The starting design is a 78-residue minibinder whose two helices lie along a mostly helical stretch of a helix-turn-helix transcriptional regulator from Bacteroidota.

Target: MNIGEKIKTVREAKKLSQKEISNMVQMDQSQYSKIENGKTDPTTNTLEKITKALGIDLSELFISETIFKDINSADKTIMEKIRLIELLDQKEQASLYTIVDGLVANKRLRDTMSSALSL

Starting design: SREATIAILRSQITQLEQAIAANKRHRGIVKALLQSGRHGDGALRNLLRLIIQAETDAIAASKALLAKKRRKLREALA

Here is the predicted structure of the unmutated complex.
């Protein structure tokens, strides 16, 4: 089942029209319809907006093999962790990189101050 | 010298205070990101939770070290 079909299924189960969802996410209805019909590949940010409007987790669209694969491959390469980060928008990704840099810097600072030669 | 020791400790205390503040702010940003993704991707949510825990642990470790440096400063000033 593709993402557009899953979105449509959830929307219909919630008894919401395409017009209602498109208004909630501030999107043209024809653009929204293309997403449901698989005519347009939505960004992760767009998917997050749609799922928020539907009242579900983004993960419910990806309960499939991708999410299962990520959980079962927690010990896999850093490249798979990078793929998870790509689900965020560009601003969120930049923030996360800064946060990781801060964790590394803090660790180095504490190590320096805890050495046997420090005060 | 005693004066050099005091200056080093004051600098270390300031650096630890700044690091703690930055980590607290960063943790808040990640918490907000996790909350904004209502029912988001399970693997992504787990990664964000791990980052929040890493921030919490870093803050705790820095606070413990800060307390030690503050004690040493008080002793040097006595």
């Amino acid at each position: 089942m593709n993402i557009g079909e899953k979105i449509k299924t959830v929307r219909e189960a919630k008894k919401l029209s395409q017009k209602e969802i498109s208004n909630m996410v501030q999107m043209d209805q024809s653009q929204y319809s293309k997403i449901e019909n698989g005519k347009t590949d939505p960004t992760t940010n767009t998917l997050e907006k749609i799922t928020k409007a539907l009242g579900i987790d983004l993960s419910e669209l990806f309960i499939s093999e991708t999410i299962f694969k990520d959980i079962n491959s927690a010990d896999k390469t850093i490249m798979e962790k990078i793929r998870l980060i790509e689900l965020l928008d560009q601003k969120e990704q930049a923030s996360l990189y800064t946060i990781v840099d801060g964790l590394v810097a803090n660790k180095r600072l504490r190590d320096t101050m805890s050495s046997a030669l420090s005060l | 010298s005693r004066e050099a020791t005091i200056a080093i400790l004051r600098s270390q205390i300031t650096q630890l205070e700044q690091a703690i503040a930055a980590n607290k702010r960063h943790r808040g940003i990640v918490k907000a990101l996790l909350q904004s993704g209502r029912h988001g991707d399970g693997a992504l949510r787990n990664l964000l939770r791990l980052i929040i825990q890493a921030e919490t642990d870093a803050i705790a470790a820095s606070k413990a070290l800060l307390a030690k440096k503050r004690r040493k400063l008080r002793e040097a000033l006595a």

All structures and effects on binding are computed from a predicted interface, not measured.

Near the binder's connecting loop, A43 and L44 meet a patch formed by target L84, L87 and L88. Midway, binder H26, I29 and V30 cover target I99, while A54 and E55 rest on target L103. The binder's ends gather around target M113 and L119. Each variant is compared with the parent sequence, the best design so far.

## Variant 1

With I to T at position 29 and I to R at position 51, there is reason to expect much weaker binding. The isoleucines sit by target I99, with I51 only grazing it. No reliable pose emerges, so lost hydrophobic cover is only a possible cause.

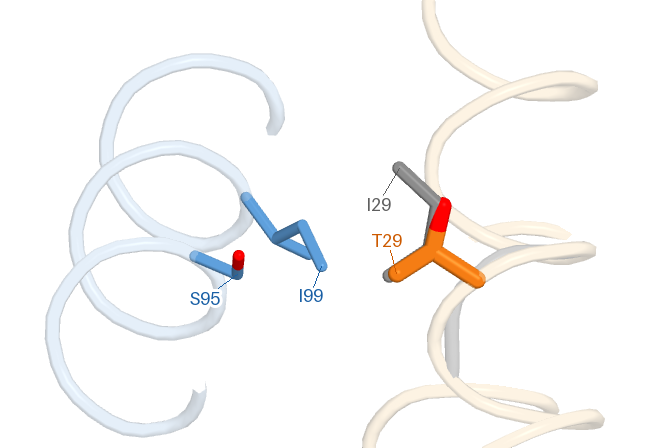
I to T at position 29, overlaid on the parent pose near target S95 and I99, with the old side chain gray, the new orange and target residues blue. Throughout, dashed lines are the polar contacts of just the one model drawn; a bond that most other predictions lack is treated as absent in the text.

## Variant 2

D to Y at position 41 leaves predicted engagement about the same. Tyrosine keeps the contact with target L87 and adds target D57, but the pose shifts and binder T5 and L9 leave target L119. The edit is not kept.

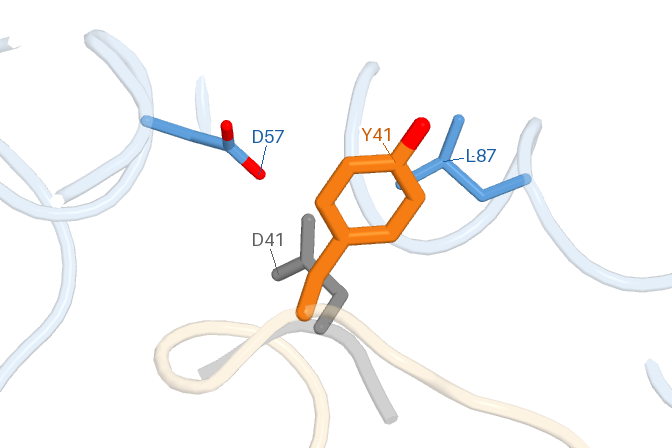
D to Y at position 41 near target D57 and L87, with the old binder overlaid on the new pose.

## Variant 3

I to F at position 29 with R to V at position 38 is predicted to reduce affinity sharply. Binder I29 touches target I99, while R38 has no consistent partner. The ring may crowd the interface, but the variant cannot be placed reliably enough to tell.

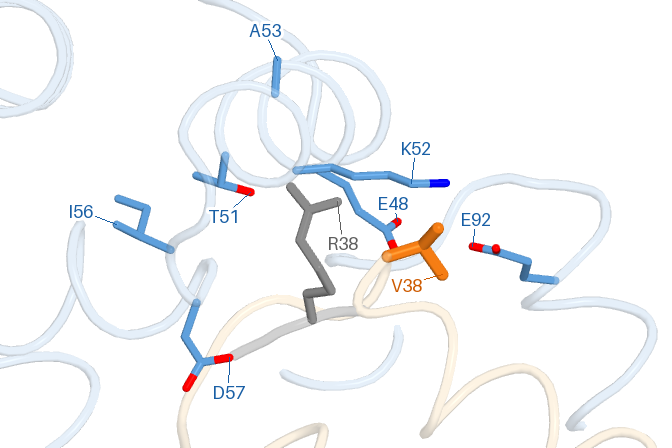
R to V at position 38, overlaid on the parent pose near target E48, D57 and E92.

## Variant 4

If the binder acquires G to Y at position 37, the complex is expected to be far more stable. Glycine makes no lasting contact, whereas tyrosine lies against target L88 and E92 and hydrogen-bonds to the glutamate. A ring with a polar tip seems to suit this mixed surface, although binder N23 loses contact with target N106. This becomes the parent sequence.

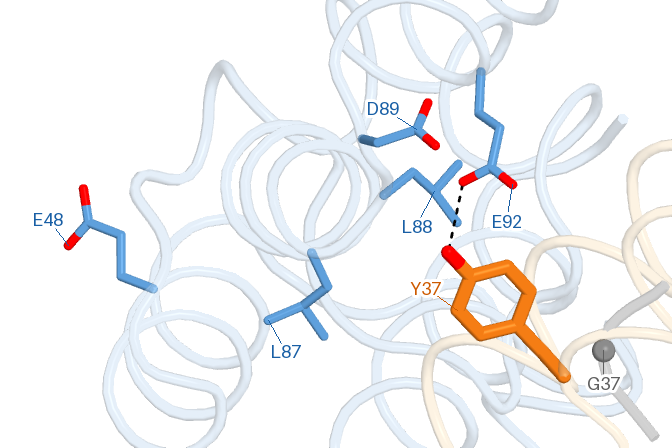
G to Y at position 37 beside target L87, L88 and E92.

## Variant 5

When A to Q at position 22 is applied, modelled binding strengthens. Alanine has no regular partner and glutamine only brushes target G102, which explains little. A new hydrogen bond from binder S62 to target R110 may contribute. The edit is carried forward.

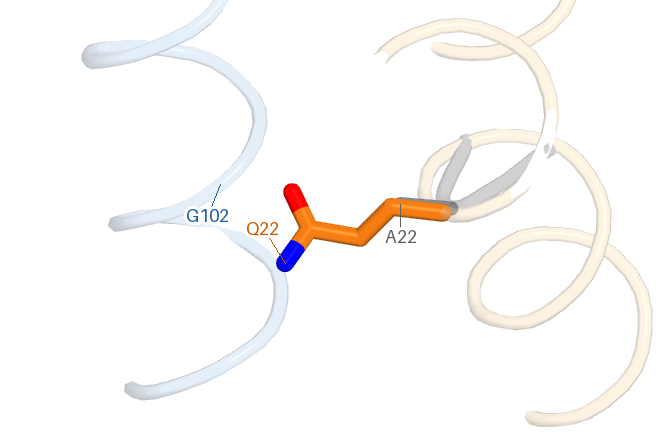
A to Q at position 22 beside target G102.

## Variant 6

A to T at position 58 gives reason to expect much weaker binding. Alanine lightly touches target L103 and R110. A branched side chain may fit poorly or strain the helix, though there is no dependable pose to check.

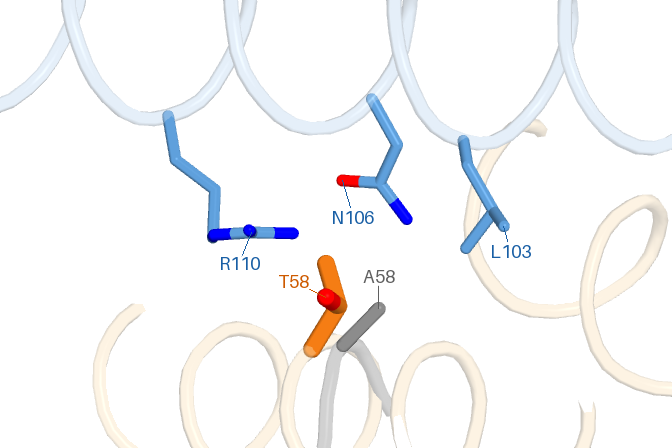
A to T at position 58, overlaid on the parent pose near target L103, N106 and R110.

## Variant 7

S to K at position 36 and L to E at position 50 together improve predicted engagement. Neither old residue holds a steady contact. Now K36 forms a salt bridge with target E92, and E50 rests against target I71. Either could contribute, and both enter the parent sequence.

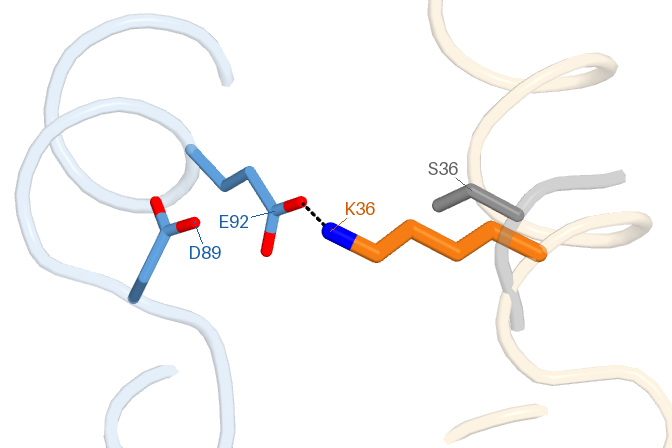
S to K at position 36 beside target D89 and E92.

## Variant 8

I to M at position 8 with N to W at position 23 is predicted to reduce affinity greatly. Position 8 gives up target L119 and just grazes S118. Tryptophan spreads over target I99, G102, L103 and N106, but the parent's hydrogen bonds from Q22 and N23 to target N106 disappear, as does that from S62 to target R110. Bulk may be a poor substitute for these polar links.

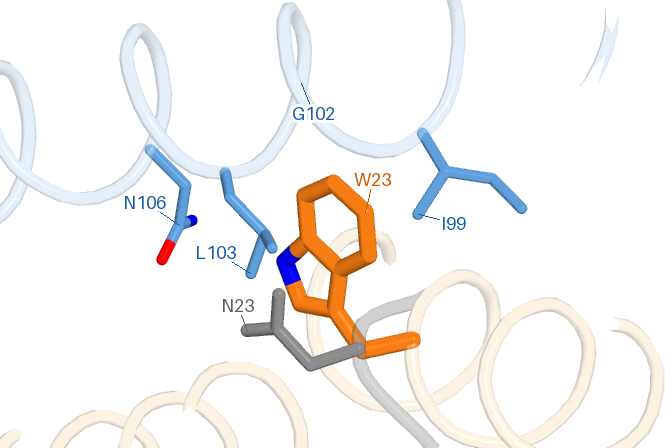
N to W at position 23 beside target I99, G102, L103 and N106.

## Variant 9

Given Q to A at position 22 and L to Q at position 47, the complex is expected to be far less stable. Alanine cannot make Q22's hydrogen bond to target N106, and position 47, at the edge of target L84 and I85, turns polar. Without a trustworthy pose, the cause stays open.

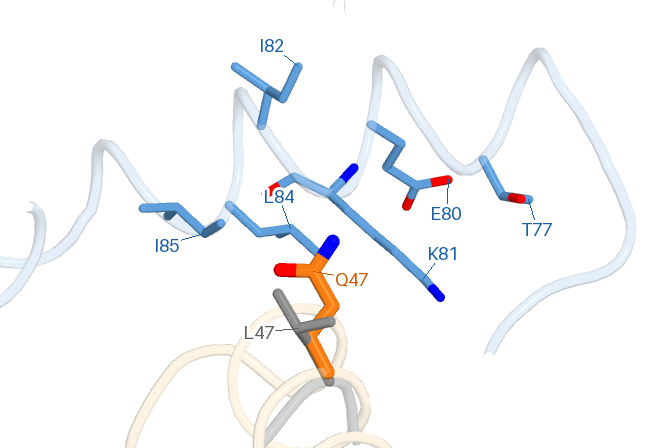
L to Q at position 47, overlaid on the parent pose near target K81, L84 and I85.

## Variant 10

When L to D at position 44 is applied, modelled binding weakens. Leucine nestles among target L84, L87 and L88. Aspartate touches I85 and L87 instead, and neighboring contacts rearrange. A carboxylate probably sits poorly on this hydrophobic patch.

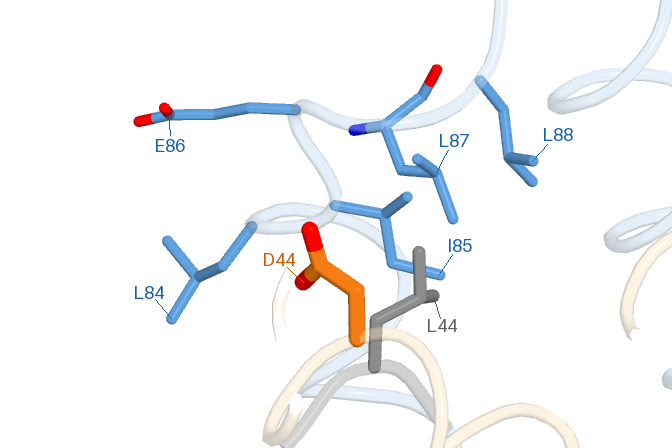
L to D at position 44 beside target L84, I85, L87 and L88.

## Variant 11

With A to Q at position 61, binding is expected to be neither stronger nor weaker. Both residues touch target R110. Glutamine adds a hydrogen bond, perhaps worth little in competition with water, and is not kept.

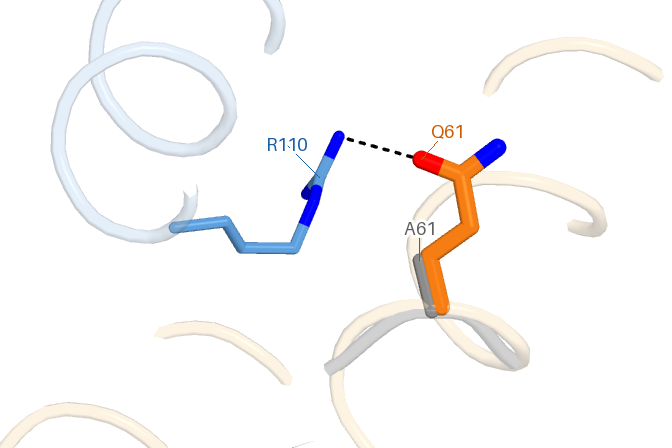
A to Q at position 61 beside target R110.

## Variant 12

L to R at position 16 and A to L at position 43 reduce predicted engagement. Position 43 still touches target L84. Arginine retains target M113 and hydrogen-bonds to target N106, but brings positive charge near target R110, which loses its bond to binder S62. Repulsion is plausible, though neither edit is tested alone.

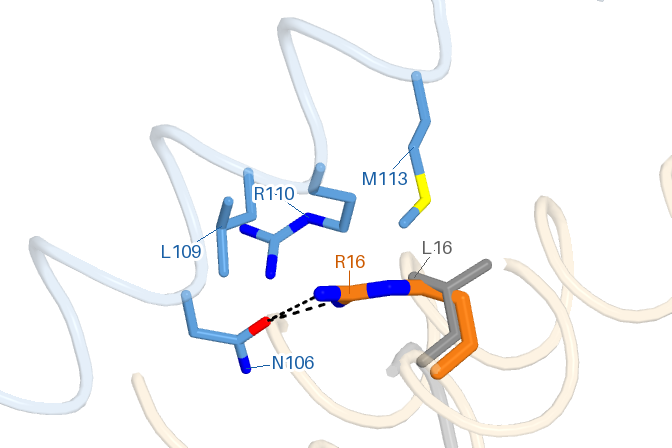
L to R at position 16 beside target N106, R110 and M113.

## Variant 13

L to I at position 16 is predicted to preserve affinity. Either aliphatic side chain covers target M113, and losing the bond from binder S62 to target R110 has no evident cost. The parent sequence stays.

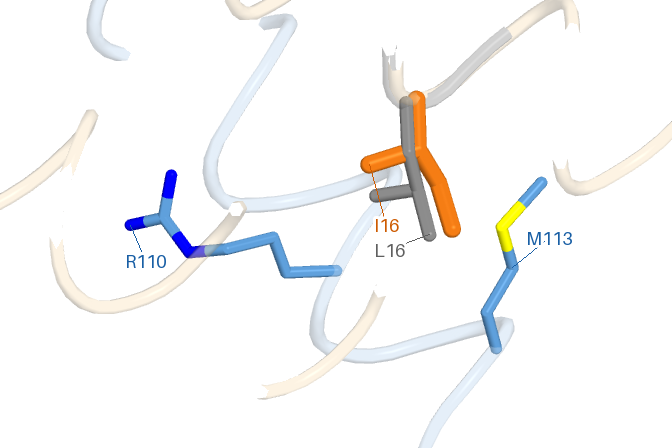
L to I at position 16 beside target R110 and M113.

## Variant 14

If the binder acquires E to Y at position 55, the modelled complex is far less stable. Tyrosine keeps target L103 and hydrogen-bonds to the backbone of target I99. However, binder A19 and Q22 lose target N106, and V30 loses target I99, suggesting that the ring displaces the first helix.

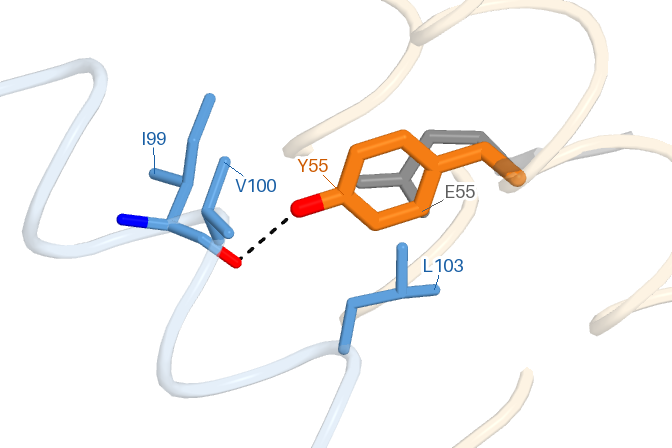
E to Y at position 55 beside target I99, V100 and L103.

## Variant 15

When S to D at position 62 is applied, predicted binding is essentially unchanged. Aspartate replaces serine's hydrogen bond to target R110 with a salt bridge and also bonds to target N106. Binder A19 and Q22 lose that asparagine, possibly cancelling the gain. The edit is set aside.

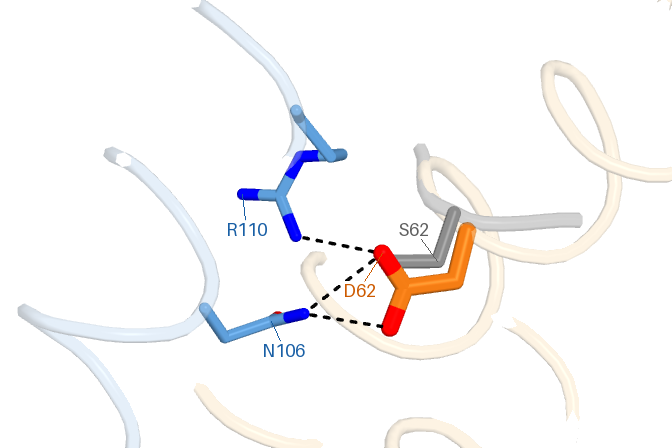
S to D at position 62 beside target N106 and R110.

## Variant 16

D to P at position 41 gives reason to expect similar binding. The contact with target L87 becomes marginal, suggesting that little depends on this loop side chain. The parent sequence keeps aspartate.

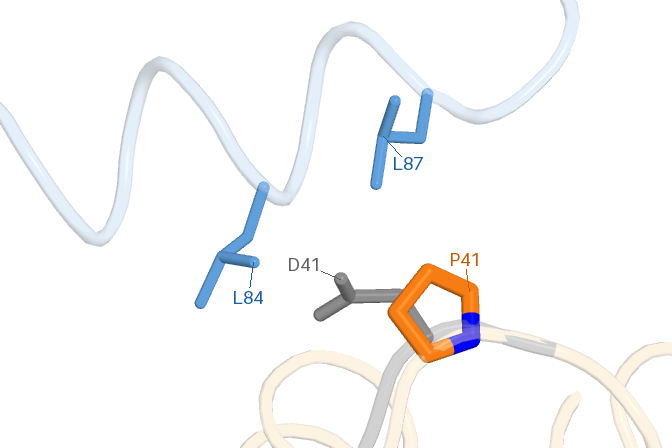
D to P at position 41 beside target L84 and L87.

## Variant 17

Q to M at position 12 leaves computed engagement comparable. Methionine retains target M113 and reaches target L119, but the added hydrophobic contact brings no clear benefit, and it is not carried forward.

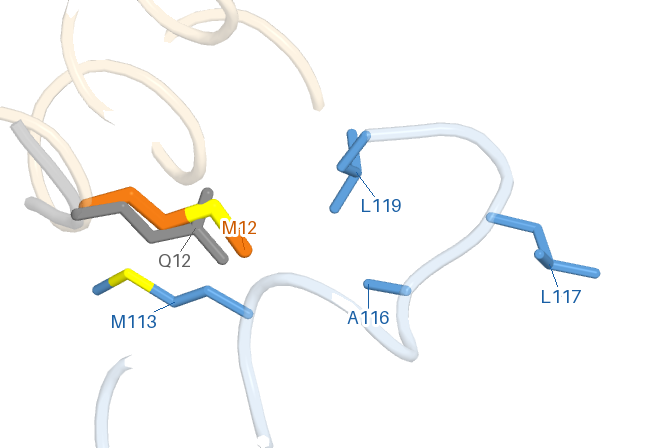
Q to M at position 12 beside target M113 and L119.

## Variant 18

K to Y at position 36 is predicted to reduce affinity sharply. The salt bridge to target E92 gives way to a glancing touch, which suggests that lysine's charge matters here.

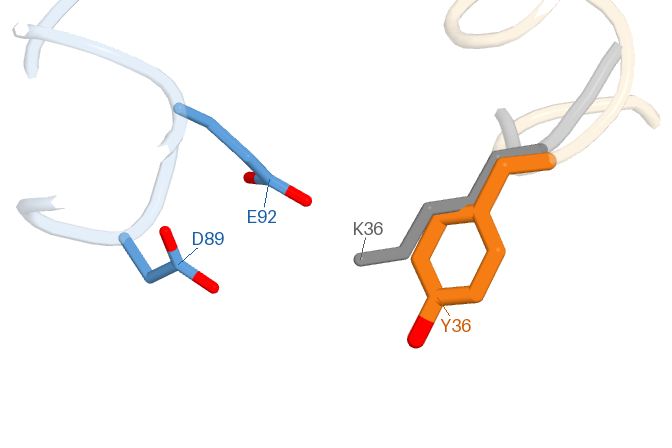
K to Y at position 36 beside target D89 and E92.

## What the predictions favor

The best design carries Q22, K36, Y37 and E50 and is predicted to bind far better than the start, with a confidently modelled interface.

Final design: SREATIAILRSQITQLEQAIAQNKRHRGIVKALLQKYRHGDGALRNLLREIIQAETDAIAASKALLAKKRRKLREALA

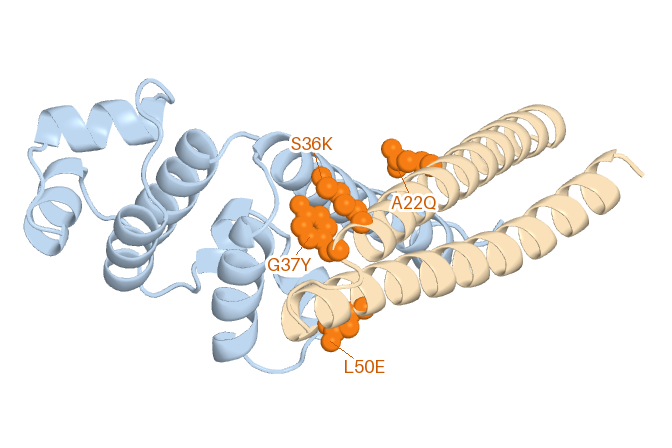
The final complex, with the target pale blue, the binder pale orange and side chains that differ from the start as orange spheres.

The predictions favor tyrosine at binder position 37 against target L88 and E92, with lysine at 36 to pair with that glutamate. They also favor amides at 22 and 23, which hydrogen-bond to target N106 in the final model. The separate value of binder E50 is unknown.

Hydrophobic contacts run along the rest of the interface: binder L44 on the target's leucine patch, I29 and V30 on target I99, I51 on target L96, and leucine or isoleucine at 16 on target M113. Evidence for 23, 29 and 51 comes only from paired edits. Binder positions 12, 41, 61 and 62 accept the substitutions tried, but extra contacts there yield no predicted gain.

The predictions argue against aspartate at 44, threonine in place of the small alanine at 58, and tyrosine at 36 or 55. More tentatively, they disfavor positive charge beside target R110 and bulk that disturbs the polar contacts around target N106.